# Mutating a minibinder against restriction endonuclease subunit S

The target is restriction endonuclease subunit S from Bacilli.

Target sequence: MLLKNNSENLRCSQVFRLIGHILGTGTWEQRKLLEIADRLSKSSNSENLAHVEYADIISGEGRLKSESLIQKRTDSRSGIQFVAQNVLYGKLRPYLNNWLFPNFPGIAVGDFWVFQAKKGIFAPFLYALIQSPKYQQVANISTGTKMPRSDWKKVSGIHFEVPIEFNEQRKIGHFFLRLDSLIAANEQVPKLVIKIVKNFLANSLHLN

Starting binder sequence: MKVKVLLFSDEDFAFAAGIVMGGEIEIPPEIFEKNEESEERLREIVRRAREKYGAENVEVYGSDYPSIAKE

Backbone model:
């Protein structure tokens, strides 16, 4: 069981200071999604940029399929332009879990939102937030359609607890990126186990 | 019961958690500052899990800590 901030042992032990910050016992502010991220809308059809569509993404893993990493032809389809450190979120049938944190510039083709972290927000932390149960619950609200799209009005108004300190955002963001790299690289570890731990930690960041 | 223990670290932290069949957290996550004592702390967490559940019932996943995972 994790110790809470008011524990006598926590005051006497250096070891729990950092646990407290990670698990939300530090100083955090409530912020709406629209206050921490810009939704980009600049269109491009440049043939010189990589094009990303849903079919290129490994669902729930936030990475490109191997065959998608090898582009053989010019692509002139229009989409929303992105740069490295933007966050791509597939808004059509959001339960398909098509998200990406690219380290390259490109064009998001099809039903994507493209987010850019605002000043003071660490982009990997934002990427962790859009994967959180709180975000997913709202993003997956459906109004009786078989092909639901995430509702921007609802999603943009989600309140998140955000660490005031940028360095704490960095620690959290890098920690979740490390979990993603374990999923991508380590065939010995059951991906389901890592995903369950990741979801538990992301939910704990909401702290009631 | 079977317990799957995940160990890993990044630049800042070392981490351990245990999950039982069905996917529920049984061993609460422990996150602590990475330092020269981190590996021994992780080993102790695994040792206690093996004592509590029986060594044959604990699977350890820790590519960052292969000596603990192999034990």

All structures and binding outcomes here are computed predictions, not measurements.

## F8L and P28N

The starting binder is the first baseline, and a baseline stands until a variant beats it. What happens when it takes the mutations F8L and P28N?

Result: Predicted affinity decreases. Binder F8, on strand 1, lies against target F175, R178, L179 and L182, while loop residue P28 has no lasting contact. The variant cannot be placed reliably on the target. Leucine may cover that patch less fully than a ring does, though P28N could also contribute.

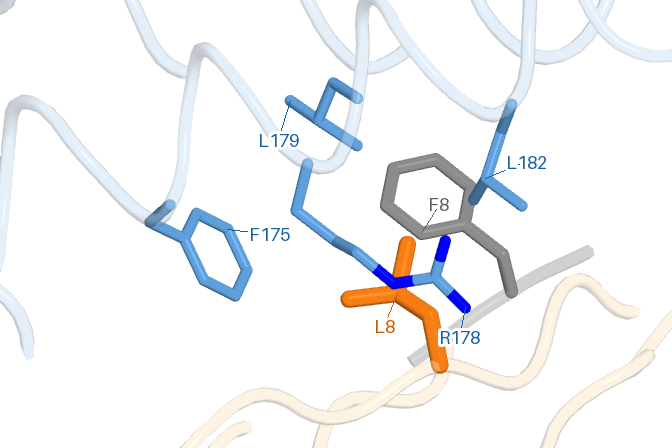
F8L is shown with the old side chain in gray, the new one in orange, and target F175, R178, L179 and L182 in blue. In every panel, a dashed line is a polar contact in that particular model; a bond that most other predictions lack is treated as absent in the text.

## Y61F and D64Q

How does the binder fare with Y61F on strand 4 and D64Q in a nearby loop?

Result: The pair is expected to hurt binding. In the baseline, Y61 rests on target V189 and P190, and D64 forms a salt bridge with target R178. The variant's position is uncertain. Phenylalanine keeps the ring whereas glutamine gives up the charge, making D64Q the likelier cause, although it is not tested alone.

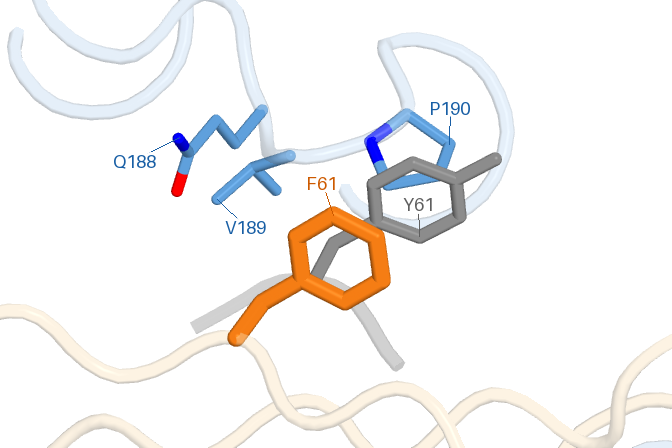
Y61F appears beside target Q188, V189 and P190.

## S9D

What does S9D, which adds a negative charge to the binder's strand 1, do?

Result: It lowers predicted affinity. S9 hydrogen-bonds to target R178 through its backbone, and with aspartate no dependable binding arrangement emerges. A backbone bond needs no particular side chain, so the contacts do not explain the loss. A nearby arginine is evidently not reason enough to add an acid.

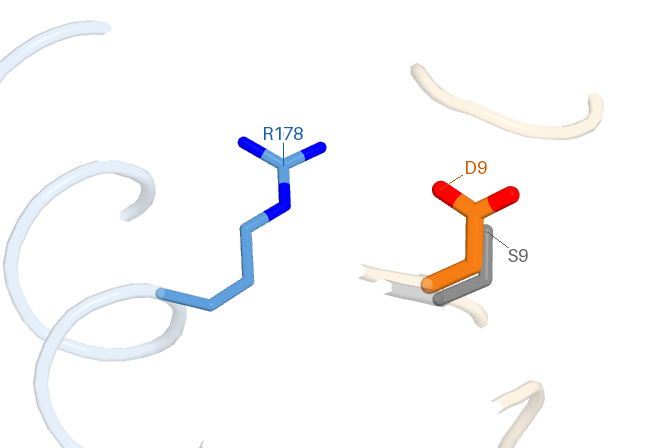
S9D is drawn near target R178, with the variant overlaid on the baseline pose.

## P29I

What follows when P29I replaces a proline in the binder's strand 3?

Result: Predicted affinity increases greatly, and this variant becomes the baseline. P29 lies against target F200, whereas I29 meets target I22 and F175 as the binder shifts. Isoleucine suits a strand and offers a branched hydrophobic surface, which probably fits these nonpolar residues better.

The shift also changes other contacts. Binder D10 leaves target R178 to touch and hydrogen-bond with H174, and binder F13 trades target I22 and F175 for R170.

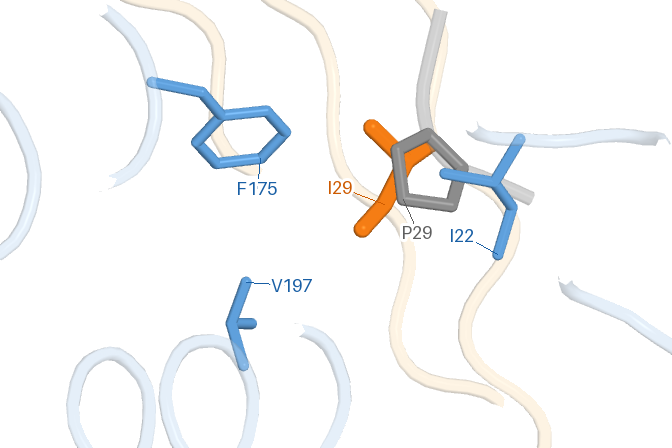
P29I is shown with target I22, F175 and V197, the old binder overlaid on the new pose.

## I27Y

With I29 in place, how does the loop mutation I27Y affect the binder?

Result: Predicted affinity falls sharply. I27 nestles against target I196 and F200, and the tyrosine variant finds no clear seat. A longer ring with a polar tip may be a poor match for this hydrophobic spot.

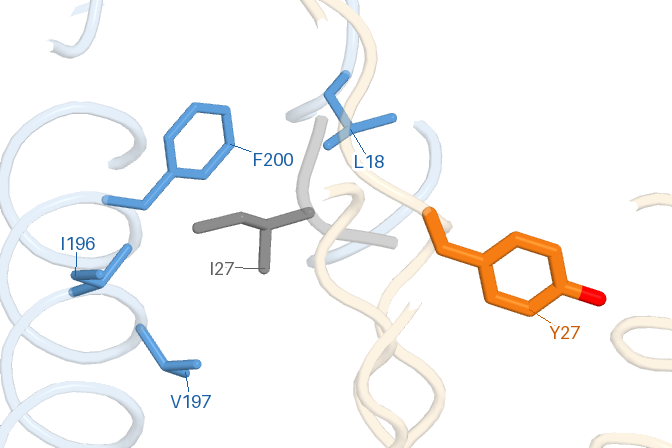
I27Y is overlaid on the baseline pose among target L18, I196, V197 and F200.

## L6W

What is the effect of L6W, which enlarges a side chain on the binder's strand 1?

Result: It is expected to hurt binding badly. L6 contacts target V189 and V193, while W6 contacts Q188, V189 and P190 with the binder in a different pose. Tryptophan is probably too bulky for the original fit, so touching more residues brings no benefit.

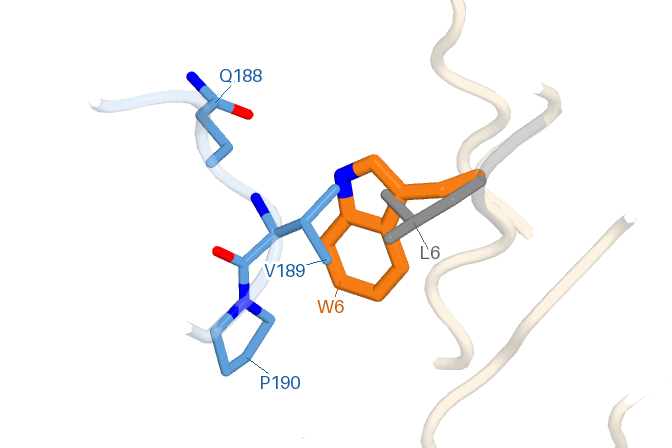
L6W appears with target Q188, V189 and P190, the old binder superimposed on the new pose.

## I19K and I25F

How does the binder respond to I19K on strand 2 together with I25F in a loop?

Result: There is a large decrease in predicted affinity. I19 sits against target V193, I196 and V197, and I25 touches target C12. The variant has no trustworthy placement. Burying a lysine's charge among nonpolar side chains would be costly, but the larger residue at position 25 may share the blame.

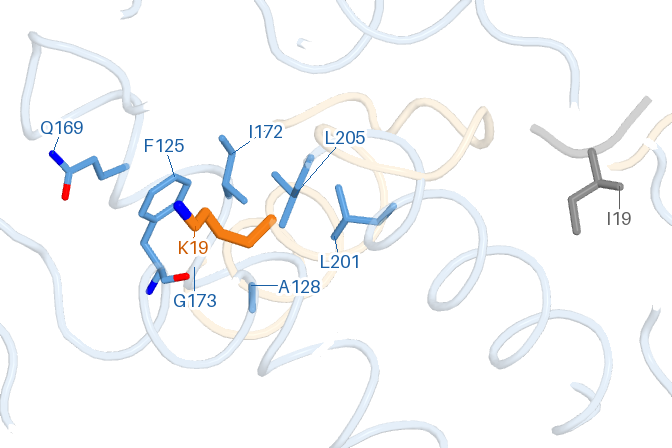
I19K is overlaid on the baseline pose, with target residues including F125, I172, L201 and L205.

## Y61M and S63T

What happens with Y61M on the binder's strand 4 and S63T in the loop beyond it?

Result: Predicted affinity is about the same, so the baseline stays. M61 keeps the tyrosine's contacts with target V189 and P190, suggesting that a ring is not essential there. S63 only grazes target L182, and T63 brushes R178, L182, Q188 and V189 just as lightly. A new salt bridge between binder E24 and target R11 comes with no net gain.

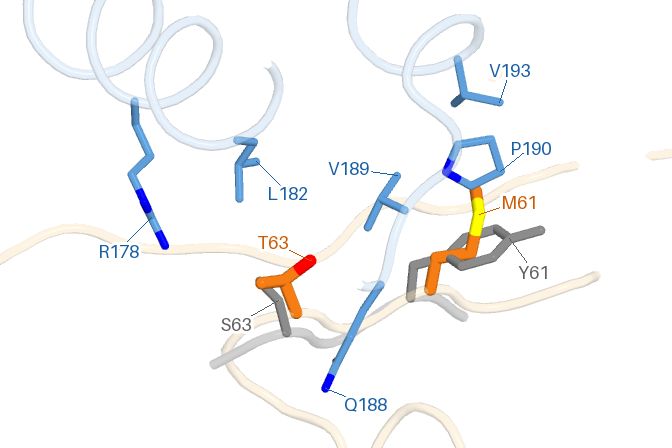
Y61M and S63T are shown with target R178, L182, Q188, V189, P190 and V193.

## E26K and E33S

What comes of replacing two binder glutamates through E26K and E33S?

Result: Predicted affinity drops steeply. E33, on strand 3, hydrogen-bonds to target N167, while loop residue E26 has no regular partner. Where the variant sits is unclear. Serine may be too short to reach N167, and the pair also makes the binder less negative, so the cause remains open.

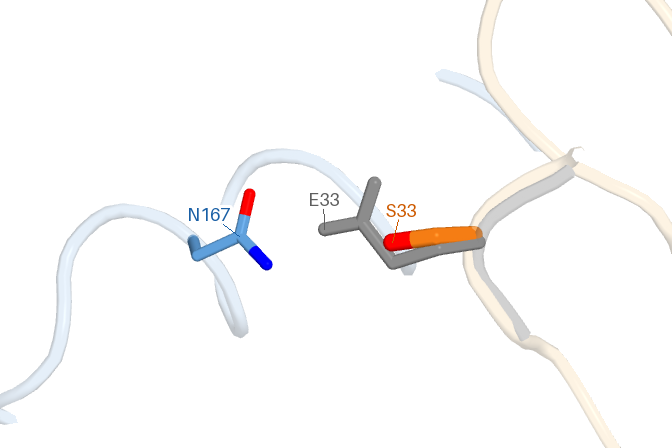
E33S is drawn near target N167, with the variant superimposed on the baseline pose.

## F13L and A17G

How do F13L and A17G, both on the binder's strand 2, play out?

Result: Together they are expected to hurt a great deal. F13 lies along target R170, K171 and H174, and A17 touches target V197. No reliable complex is modelled for the variant. Both mutations remove packing surface, and glycine can also loosen a strand, so either could be responsible.

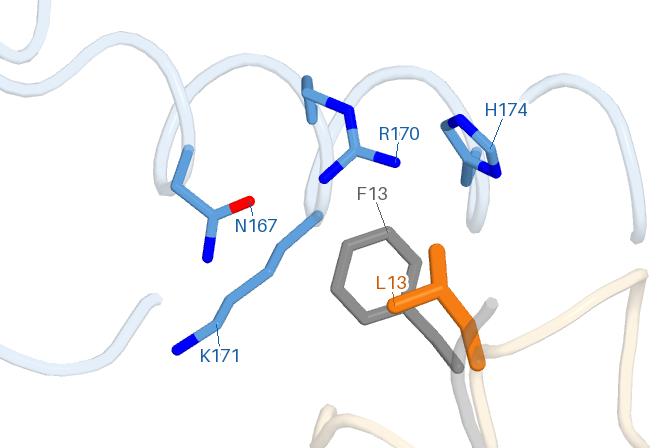
F13L is overlaid on the baseline pose beside target N167, R170, K171 and H174.

## M21R and S63P

What do M21R on strand 2 and S63P in a loop do for the binder?

Result: Predicted affinity increases, and both mutations join the baseline. Where S63 only skims target L182, P63 sits against L182 and V189. Position 21 has no persistent contact before or after. Elsewhere, binder I29 gains target L201 and binder I31 gains target L23. Proline plausibly adds nonpolar surface and steadies the loop, but its effect is not separated from that of M21R.

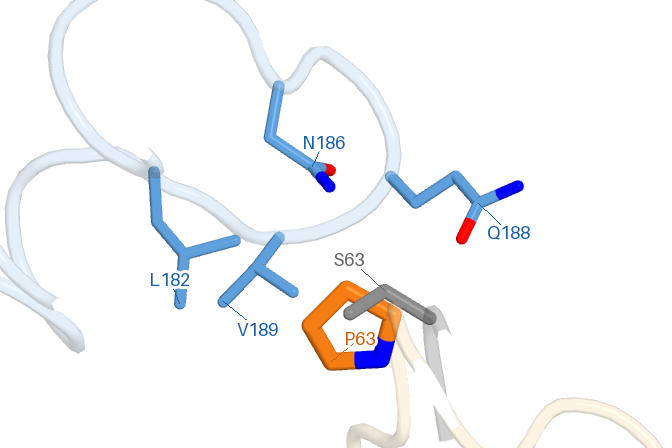
S63P appears with target L182, N186, Q188 and V189.

## Y61R

What if Y61R puts a positive charge on the binder's strand 4?

Result: Predicted affinity decreases. Y61 covers target V189 and P190, whereas R61 merely grazes Q188, and binder I29 loses a contact with target F200. Since methionine keeps the V189 and P190 contacts, the trouble is probably the charge rather than the missing ring.

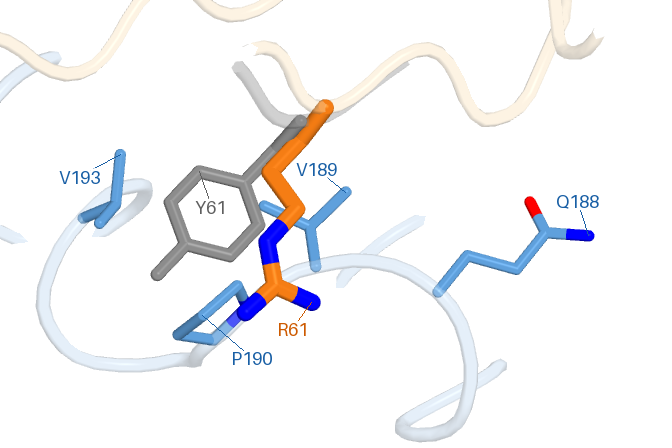
Y61R is shown beside target Q188, V189, P190 and V193.

## D12E and G18V

How does the binder do with D12E in a loop and G18V on strand 2?

Result: The pair is expected to help, and both are carried forward. Like D12, E12 forms a salt bridge with target R170 and leans on H174. Neither G18 nor V18 holds a target contact. Binder I27 picks up target I196, V197 and F200, while binder I19 loses I196 and binder I25 loses F200.

Valine may stabilize the strand, or the longer glutamate may let the binder settle differently. The contacts cannot distinguish these explanations.

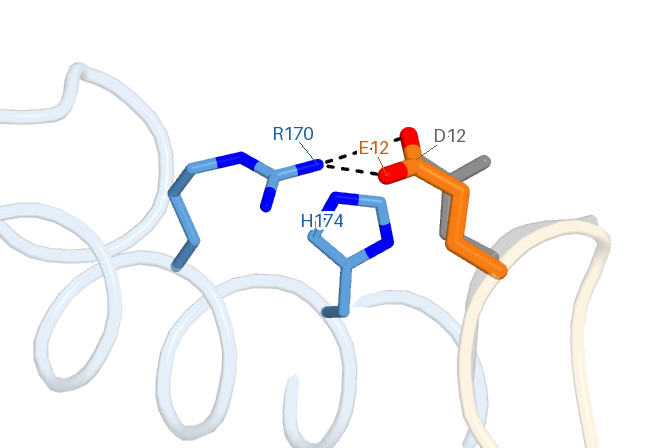
D12E is drawn with target R170 and H174.

## S9Q and Y61L

What changes with S9Q on the binder's strand 1 and Y61L on strand 4?

Result: Predicted affinity holds roughly steady, and neither mutation is kept. Q9 retains the backbone hydrogen bond to target R178, so the earlier loss with aspartate seems to reflect that residue rather than a need for serine. L61 keeps target V189 but not P190, again suggesting latitude among nonpolar side chains.

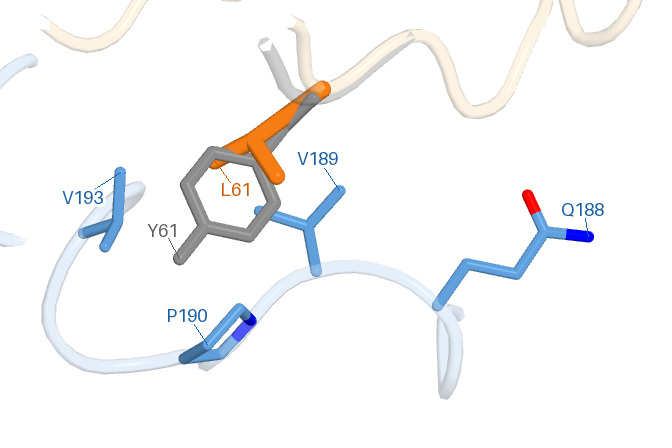
Y61L appears near target Q188, V189, P190 and V193.

## F8P and E24D

Where do F8P on strand 1 and E24D in a loop leave the binder?

Result: Predicted affinity is much lower. P8 still touches target F175 and R178 but misses L179 and L182. Position 24 has no stable contact in either form. Binder L6 and P63 lose target V189, and binder A17 loses target V197. New contacts from binder L6 to target V193 and from binder D10 to target R178, including a salt bridge, do not compensate.

Proline probably underfills the patch and disturbs the strand. That fits the loss seen with F8L, although both come with a second mutation.

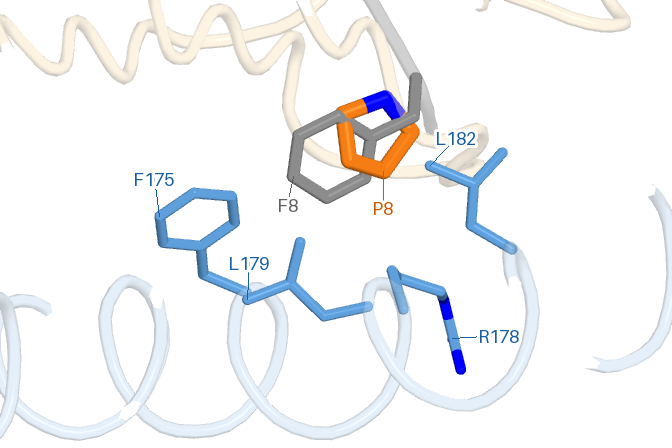
F8P is shown against target F175, R178, L179 and L182.

## F13Y and Y61F

What happens when F13Y adds a hydroxyl to one binder ring and Y61F removes it from another?

Result: Predicted affinity is essentially unchanged, and the baseline remains. The binder shifts, with Y13 keeping target K171 and H174 but not R170, and binder I27 losing target V197. F61 still rests on target V189 and P190. The hydroxyls appear to matter little, which adds to the suspicion that D64Q caused the earlier loss alongside Y61F.

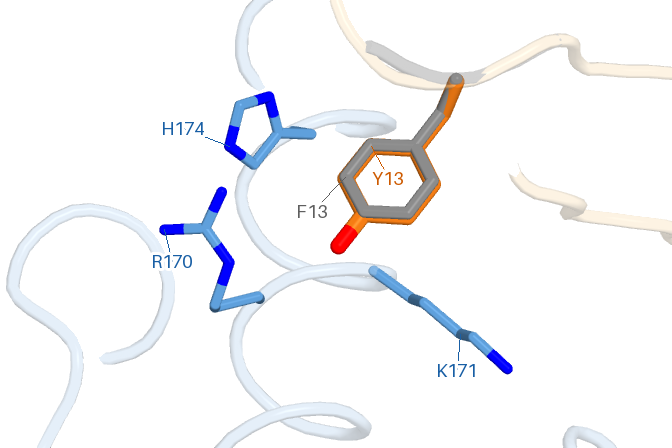
F13Y is drawn with target R170, K171 and H174, the old binder overlaid on the new pose.

## The best design and what the target wants

The best design carries D12E, G18V, M21R, P29I and S63P. Its predicted affinity is far higher than the starting binder's, and its interface is modelled with confidence.

Final binder sequence: MKVKVLLFSDEEFAFAAVIVRGGEIEIPIEIFEKNEESEERLREIVRRAREKYGAENVEVYGPDYPSIAKE

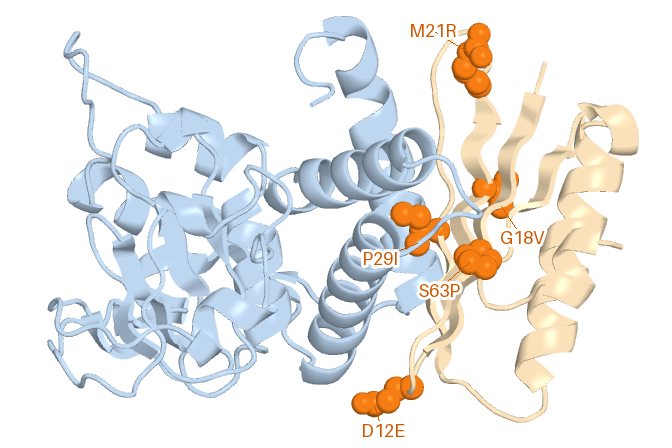
The whole final complex shows the target in pale blue and the binder in pale orange, with side chains that differ from the start as orange spheres.

The predictions favor a closely fitted hydrophobic face against the target's helices. Binder F8 spans target F175, R178, L179 and L182, and binder F15, I29 and I31 also gather around F175. Isoleucine at 29 has the clearest support, since it gives a large predicted gain on its own. Binder A17, I19 and I27 supply compact nonpolar side chains for the patch formed by target I196, V197 and F200.

Around target V189, the predictions favor leucine over tryptophan at binder position 6, probably proline at 63, and an aromatic or aliphatic residue at 61. Binder position 13 appears to suit an aromatic ring against target K171 and H174.

The favored design also keeps polar links: binder E12 and D64 form salt bridges with target R170 and R178, respectively. Binder D10 and E33 hydrogen-bond to target H174 and N167, and the backbone of binder S9 to target R178.

The predictions argue against bulky rings at binder positions 6 and 27, aspartate at 9 and arginine at 61. With less certainty, because these mutations come in pairs, they also disfavor a charge at 19, smaller residues at 8, 13 and 17, and removing the acids at 33 and 64.